The target was a bacterial DNA starvation/stationary phase protection protein.

Target sequence: MNINIGISENNRQAVANELLKILADEYVLYTKTRNAHWNIAGPDFYDKHKFFEDQFEELNEIIDRVAERIRSLGQGVRGSLGYFLSITQLAESDNEKTDSEYFIQELLVNHERIIQTLRTDIKIFESDFGDIGSSDFITGLLQDHEKMAWLLRSHMK

Starting minibinder sequence: DEERRERIRELIDEIVQLLRRVLVLAVLAEEAERKRRASGDGDEVDELARIIAFETRQIRRNLAEVVELMRELAAL

Folding the sequences together gives this model.
């Protein structure tokens, strides 16, 4: 299909490839946040159970918006867990931890890794690929992740 | 002991994920280079060169992090 939106197909594909990596990271982070929600135990259970739910609900919305941005650029989304695991920079958690300090620290590190990727991509999308629309889109994601990271960080003190 | 073993597993998993990302980037760079060599359009050649440069920088960044994680692993 011919897409005539003022960005070459090569550049649209380059942006989409980066958004797919972000999507994979978002899906892994979403799953880890749900895992924290499922497994949290201890004296702060009530507060943290709700807190992690609020965060994975926001990540769920982010996931959908990233996938739809890829589609709006005329590119396909490959929506399988195996593919996401093959391209994510995040490590999955496979342990029996239940304490809030562990989950908070683990999730915070992952948000910060995504934040750094987004900050770099914001510049590249506009300067190298001519896609200020996608640059603006992921600037919004950057701010969302910075807020979620602040909320996680606030539990550490 | 348990904390050390768990840290080792975490580092290995992180290293594996970064290496998987490097492999994906390498495939994308090879595809972009094939397109660049086949192109007769100077603007398209320039676009593909910028895409290749970006993917190469990402490979370098990921490999540098792998090296740092391997140094941490070796210290355990």

All structures and outcomes below were predicted computationally, and none was checked by experiment.

## Candidate 1: L25I

The predicted effect of L25I on binding was favorable. In the binder's first helix, isoleucine only grazed target Lys21, as leucine had. Elsewhere, binder Glu55 gained a salt bridge to that lysine, so the benefit may have been indirect. This became the best design so far.

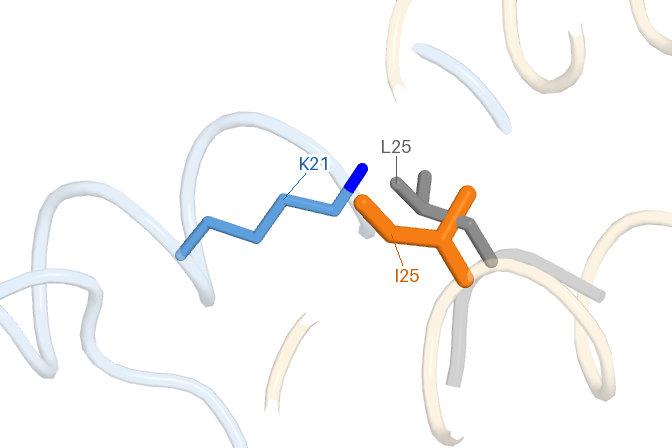
L25I beside target Lys21, with the old side chain in gray, the new one in orange and the target in blue. Throughout, dashed lines are the polar contacts of just the one model drawn; the text follows the consensus of the predictions, so the two can differ.

## Candidate 2: Q58K

With Q58K, the modelled grip on the target tightened. Gln58, in the binder's second helix, had only brushed target Glu18. Lysine formed salt bridges with target Glu18 and Asp121 and a hydrogen bond with Thr120. A positive charge between two carboxylates probably outweighed the loss of the binder's Glu55 bridge and Leu18 packing. The replacement was kept.

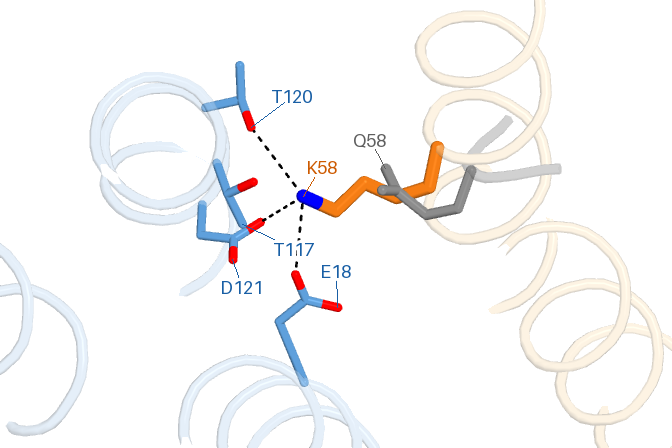
Q58K with target Glu18, Thr117, Thr120 and Asp121.

## Candidate 3: R21H

Evaluating R21H suggested far poorer binding. Arg21, in the binder's first helix, had rested against target Lys21 and Gln89, bridged to Asp25 and hydrogen-bonded to the backbone of Lys21 and Ile87. The variant could not be placed reliably, so histidine's contacts were unknown, and it was dropped.

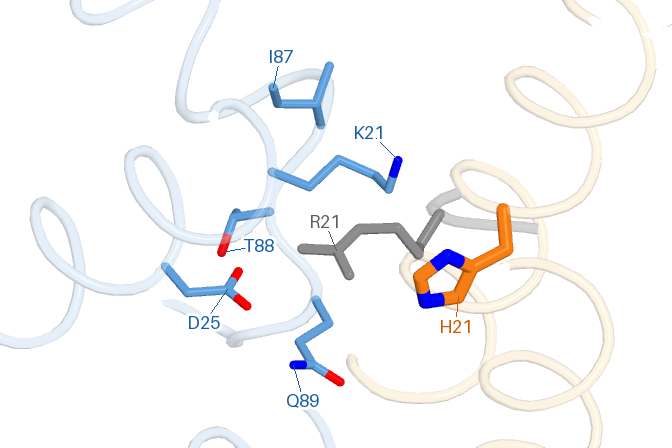
R21H laid onto the earlier pose, with target Lys21, Asp25, Ile87, Thr88 and Gln89.

## Candidate 4: R20I and E44D

The variant carrying R20I and E44D was predicted to lower affinity sharply. Binder Arg20 had lain lightly against target Leu85 and Ser86, while binder Glu44 had hydrogen-bonded to target Asn10. The shorter aspartate might not have reached, but no dependable complex emerged and the two effects could not be separated. Neither replacement was kept.

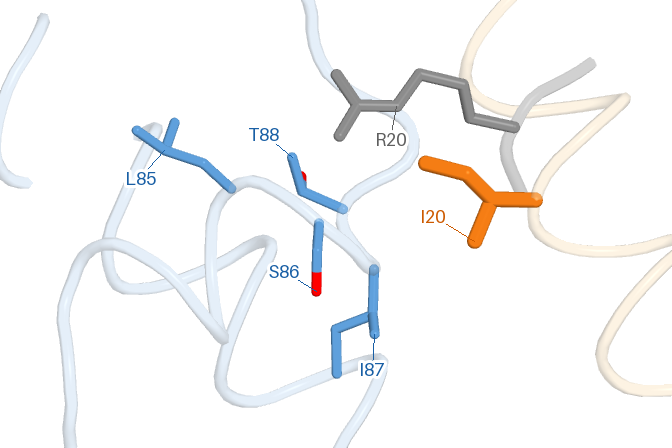
R20I laid onto the earlier pose, with target Leu85, Ser86, Ile87 and Thr88.

## Candidate 5: E10K, R20I, R21E and L28M

Introduced together, E10K, R20I, R21E and L28M greatly impaired predicted binding, leaving the binder's position uncertain. Binder Glu10 and Arg20 had made only marginal contacts, and Leu28 had leaned on target Asn17. R21E put an acid where arginine had paired with target Asp25, so repulsion was one plausible cause. The set was discarded.

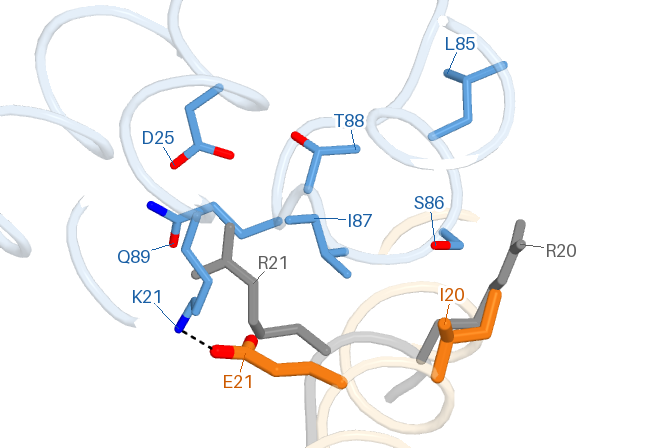
R21E and R20I with target Lys21, Asp25 and the stretch from Leu85 to Gln89.

## Candidate 6: E6Q, I12T, R21H and G42P

The expected effect of E6Q, I12T, R21H and G42P on affinity was strongly beneficial. Binder His21 lacked arginine's bridge to target Asp25, but nestled against target Lys21, Thr88 and Gln89 and kept the backbone hydrogen bond to Ile87. Binder Gln6 gave up a salt bridge to target Lys97, and positions 12 and 42 had no lasting target contact before or after.

Because R21H alone had fared badly, histidine apparently depended on its companions, though the contacts did not show how. All four were carried forward.

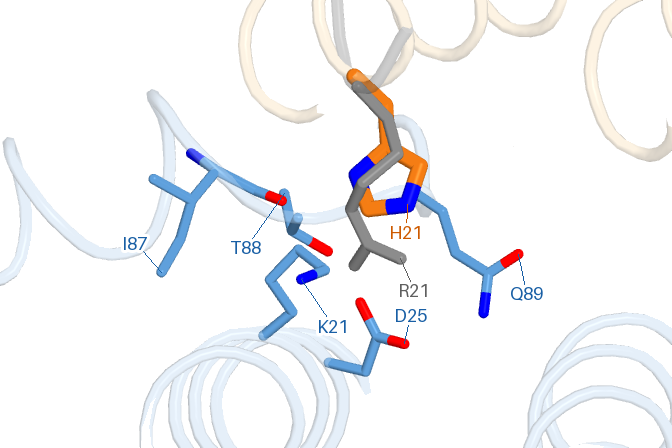
R21H with target Lys21, Asp25, Ile87, Thr88 and Gln89.

## Candidate 7: F54W

The computed effect of F54W on binding was very detrimental. Phe54, in the binder's second helix, had sat against target Glu18, Ile124 and Phe129. Tryptophan also reached target Ala14 and Phe125, but binder Leu18 and His21 lost their packing with target Gln89 and Thr88, respectively. The larger ring may have pried the first helix away, so touching more residues was no guarantee of a better fit. Phenylalanine stayed.

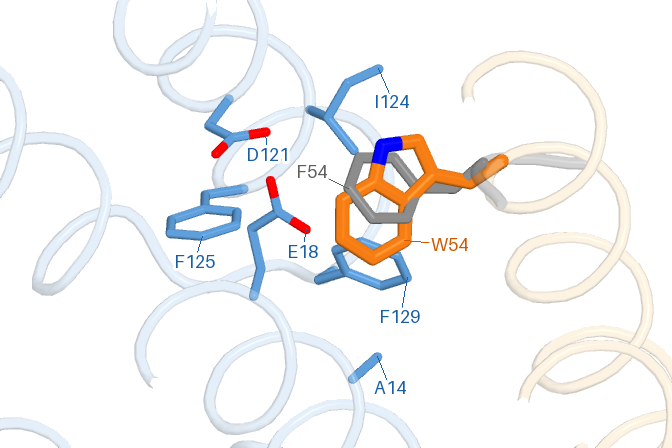
F54W with target Ala14, Glu18, Asp121, Ile124, Phe125 and Phe129.

## Candidate 8: E10F and Q17L

With E10F and Q17L, the predicted grip loosened greatly. Binder Gln17 had lain along the target's Thr88–Ala91 loop, hydrogen-bonding to the backbone of Leu85 and Thr88. Leucine, which has no polar side-chain atoms, retained only the packing on target Leu90 and Ala91. Binder Phe10 lost glutamate's hydrogen bond to target Tyr102, and binder His21 lost its bond to target Ile87. These polar losses probably mattered, and the pair was dropped.

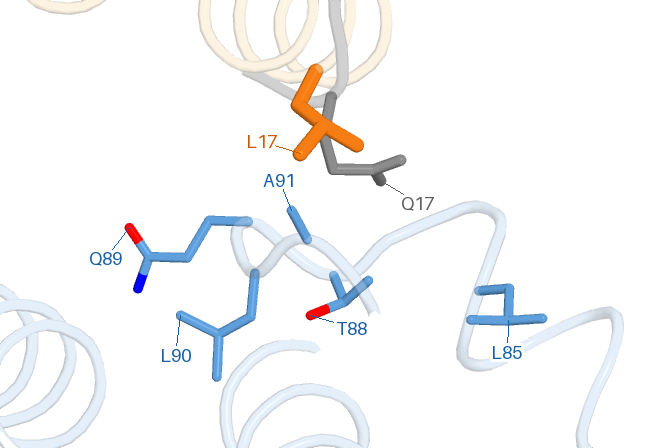
Q17L with target Leu85, Thr88, Gln89, Leu90 and Ala91.

## Candidate 9: H21R

Modelling H21R suggested much poorer binding. Arginine regained the salt bridge to target Asp25, yet neither it nor binder Gln17 now packed against target Thr88. In this background, a close fit to the loop seemed worth more than the charge pair. His21 was retained, with its own contribution now isolated.

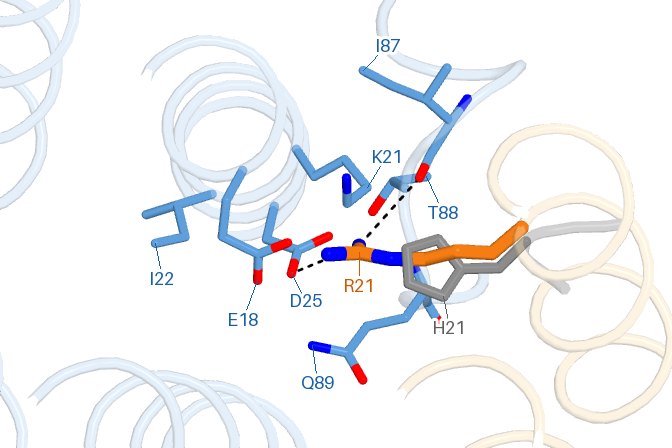
H21R with target Glu18, Lys21, Ile22, Asp25, Ile87, Thr88 and Gln89.

## Candidate 10: R50V and R61H

The R50V and R61H variant was predicted to be strongly affinity-lowering. Binder Arg50 had grazed target Asp128, and binder Arg61 had rested on target Thr120. Afterward, valine skimmed target Asn17, while histidine met target Ile124 and hydrogen-bonded to Asp128. The whole binder had moved, so these contacts belonged to a different arrangement. Both arginines stayed.

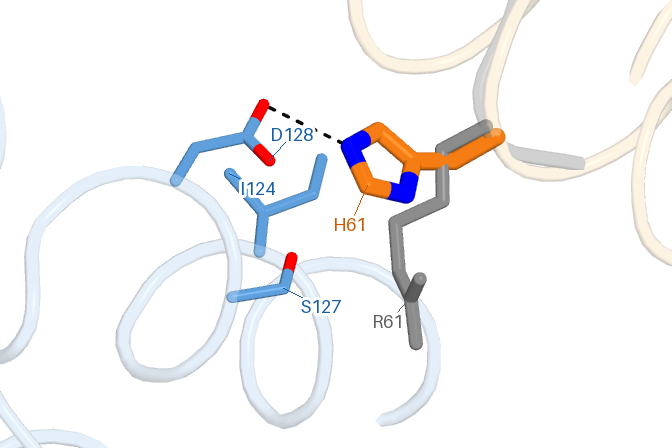
R61H with target Ile124, Ser127 and Asp128, the old binder laid onto the new pose.

## Candidate 11: Q6W, E10W, H21N and I51K

When introduced together, Q6W, E10W, H21N and I51K severely impaired computed binding, and no trustworthy pose resulted. Binder Gln6 had been peripheral, but Glu10 had bonded to target Tyr102, His21 had fitted the loop, and Ile51 had packed against target Asn10, Ala14 and Phe129. With so much disturbed, this candidate could not single out a cause. It was set aside.

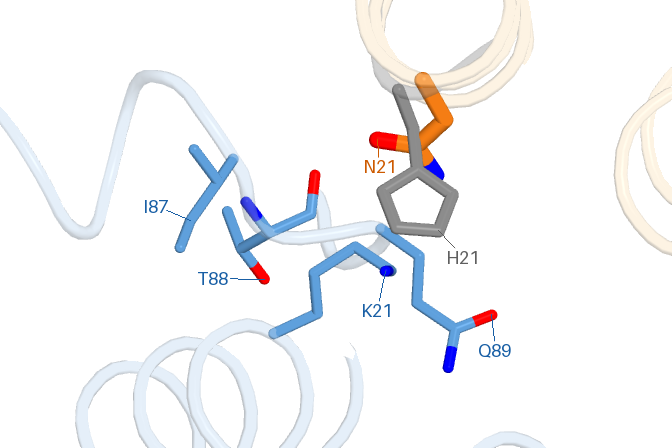
H21N laid onto the earlier pose, with target Lys21, Ile87, Thr88 and Gln89.

## Candidate 12: I51K

The expected effect of I51K alone on affinity was severely detrimental, again without a reliable pose. Burying a charge against target Ala14 and Phe129, where isoleucine had fitted, would probably be costly. This replacement could have accounted for the previous result by itself, although that did not clear its three companions. Ile51 stayed.

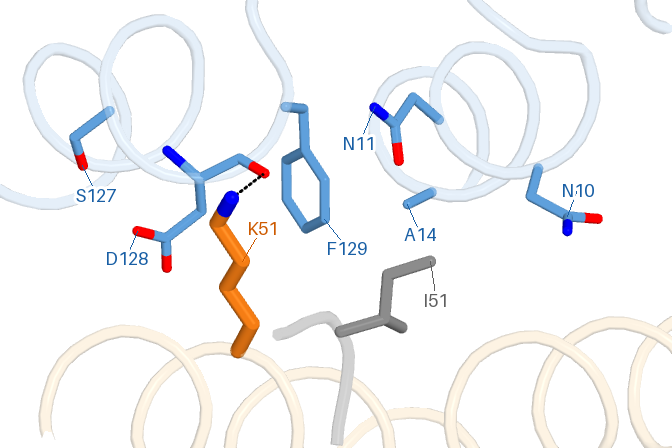
I51K with target Asn10, Asn11, Ala14, Ser127, Asp128 and Phe129.

## Candidate 13: E10K and V24A

The predicted effect of E10K and V24A on binding was favorable. Binder position 10 traded its hydrogen bond with target Tyr102 for a salt bridge with target Glu106, and the smaller Ala24 still rested on target Ile87. Binder Gln6 and Arg20 gained hydrogen bonds to target Lys97 and the Leu85 backbone, respectively. Either the charge pairing or a closer approach could have helped. This became the best design so far.

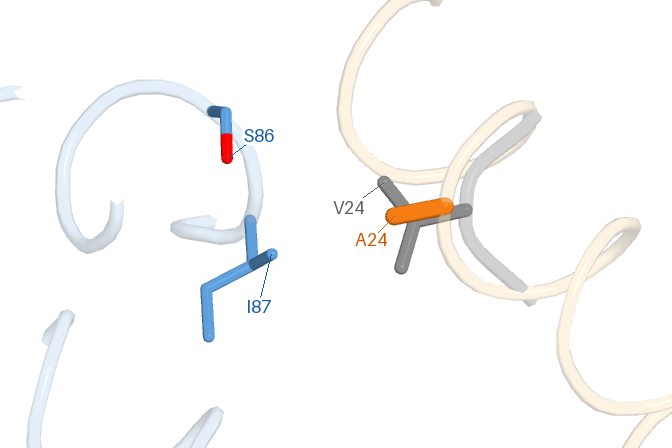
V24A with target Ser86 and Ile87.

## Candidate 14: K10E, E14D, L18M and K58I

With K10E, E14D, L18M and K58I, the modelled grip loosened. The binder lost the salt bridges from Lys10 to target Glu106 and from Lys58 to target Glu18 and Asp121. Binder Met18 only brushed target Gln89, where leucine had packed, and position 14 remained marginal. The lost charge pairs were a likely cause, evidently not offset by binder Glu55 bridging to target Lys21 again. None was kept.

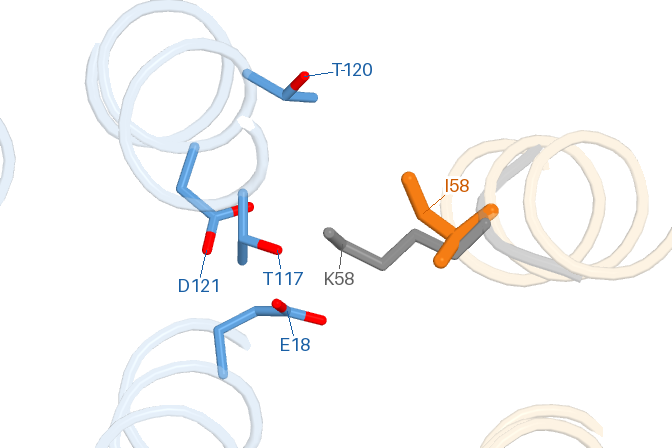
K58I with target Glu18, Thr117, Thr120 and Asp121.

## Candidate 15: D13E, E47Y, E55D and R57Q

Evaluating D13E, E47Y, E55D and R57Q suggested far poorer binding, with no credible placement. Binder Glu47 had hydrogen-bonded to target Ser8, and binder Arg57 had paired with target Asp128. Changing these perhaps mattered more than changing binder Asp13, which hardly reached the target, or Glu55, which sat near the like-charged target Glu18. The set was dropped.

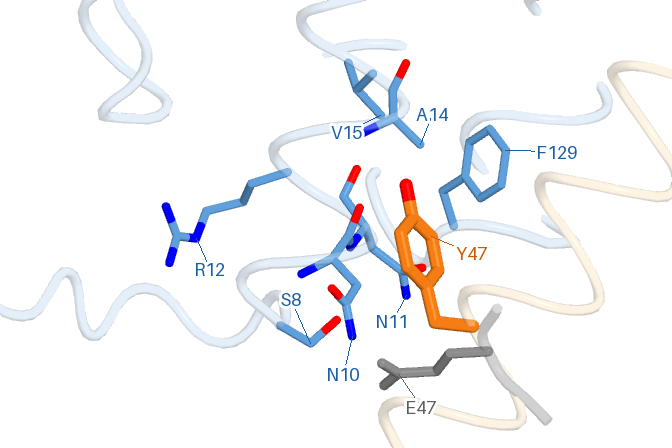
E47Y laid onto the earlier pose, with target Ser8, Asn10, Asn11, Arg12, Ala14, Val15 and Phe129.

## Candidate 16: E44V and F54M

The E44V and F54M variant was predicted to lower affinity greatly. Valine could not make binder Glu44's hydrogen bond to target Asn10. Methionine met the same target residues as phenylalanine, Glu18, Ile124 and Phe129, but a flexible chain may have filled that site less well than a flat ring. Either could have been responsible, and neither was kept.

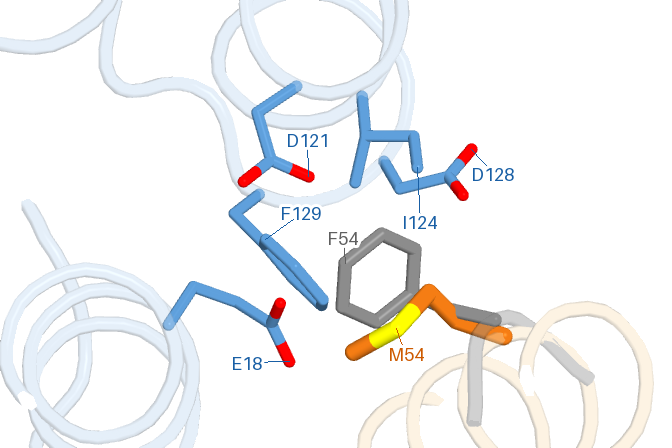
F54M with target Glu18, Asp121, Ile124, Asp128 and Phe129.

## Candidate 17: E65K

When introduced into this binder, E65K left predicted binding about the same. Binder Glu65 had only skirted target Arg113, and lysine placed a like charge nearby, perhaps tolerated because the site was peripheral. The best design so far was unchanged.

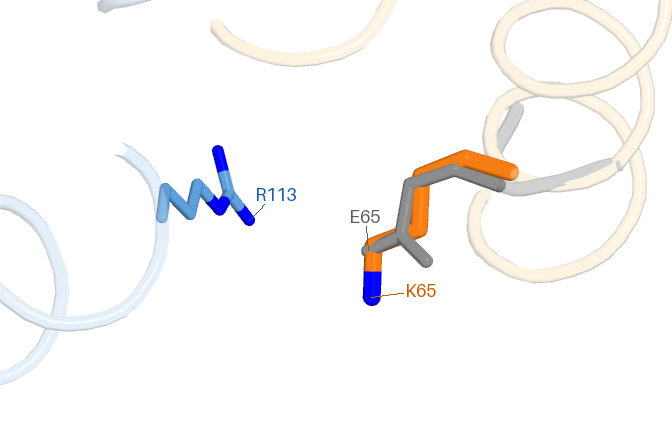
E65K beside target Arg113.

## The best design and the target's preferences

Candidate 13 was the best overall, with a confidently modelled interface and far better predicted binding than the start. It carried E6Q, E10K, I12T, R21H, V24A, L25I, G42P and Q58K.

Final sequence: DEERRQRIRKLTDEIVQLLRHVLAIAVLAEEAERKRRASGDPDEVDELARIIAFETRKIRRNLAEVVELMRELAAL

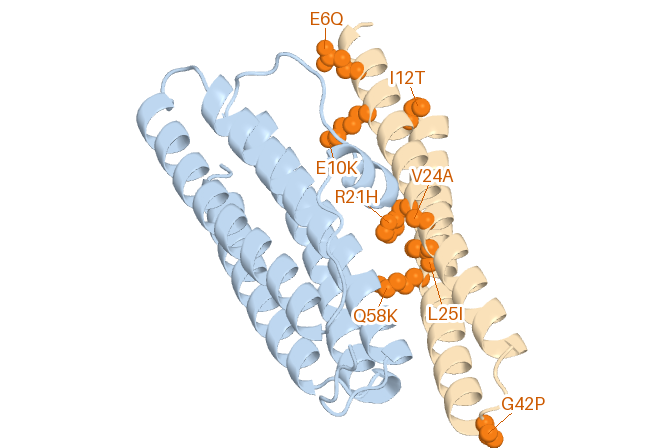
The final complex, with the target in pale blue, the binder in pale orange and the changed side chains as orange spheres.

On the binder's first helix, the predictions favored side chains that fitted closely and hydrogen-bonded to the target's backbone around Leu85 to Ala91. These were Gln17 and His21, the latter only alongside the replacements that accompanied it. On the second helix, they favored hydrophobic Ile51 and aromatic Phe54 against the patch around target Phe129.

They also favored positive charges facing the target's acids, most clearly binder Lys58 between target Glu18 and Asp121. Evidence was less direct for binder Lys10 at target Glu106, binder Arg57 at target Asp128, and binder Glu44 and Glu47 bonding to target Asn10 and Ser8. The predictions argued against a charge at binder position 51, a bulkier ring at 54, and giving up the polar contacts that held the binder along the target's loop.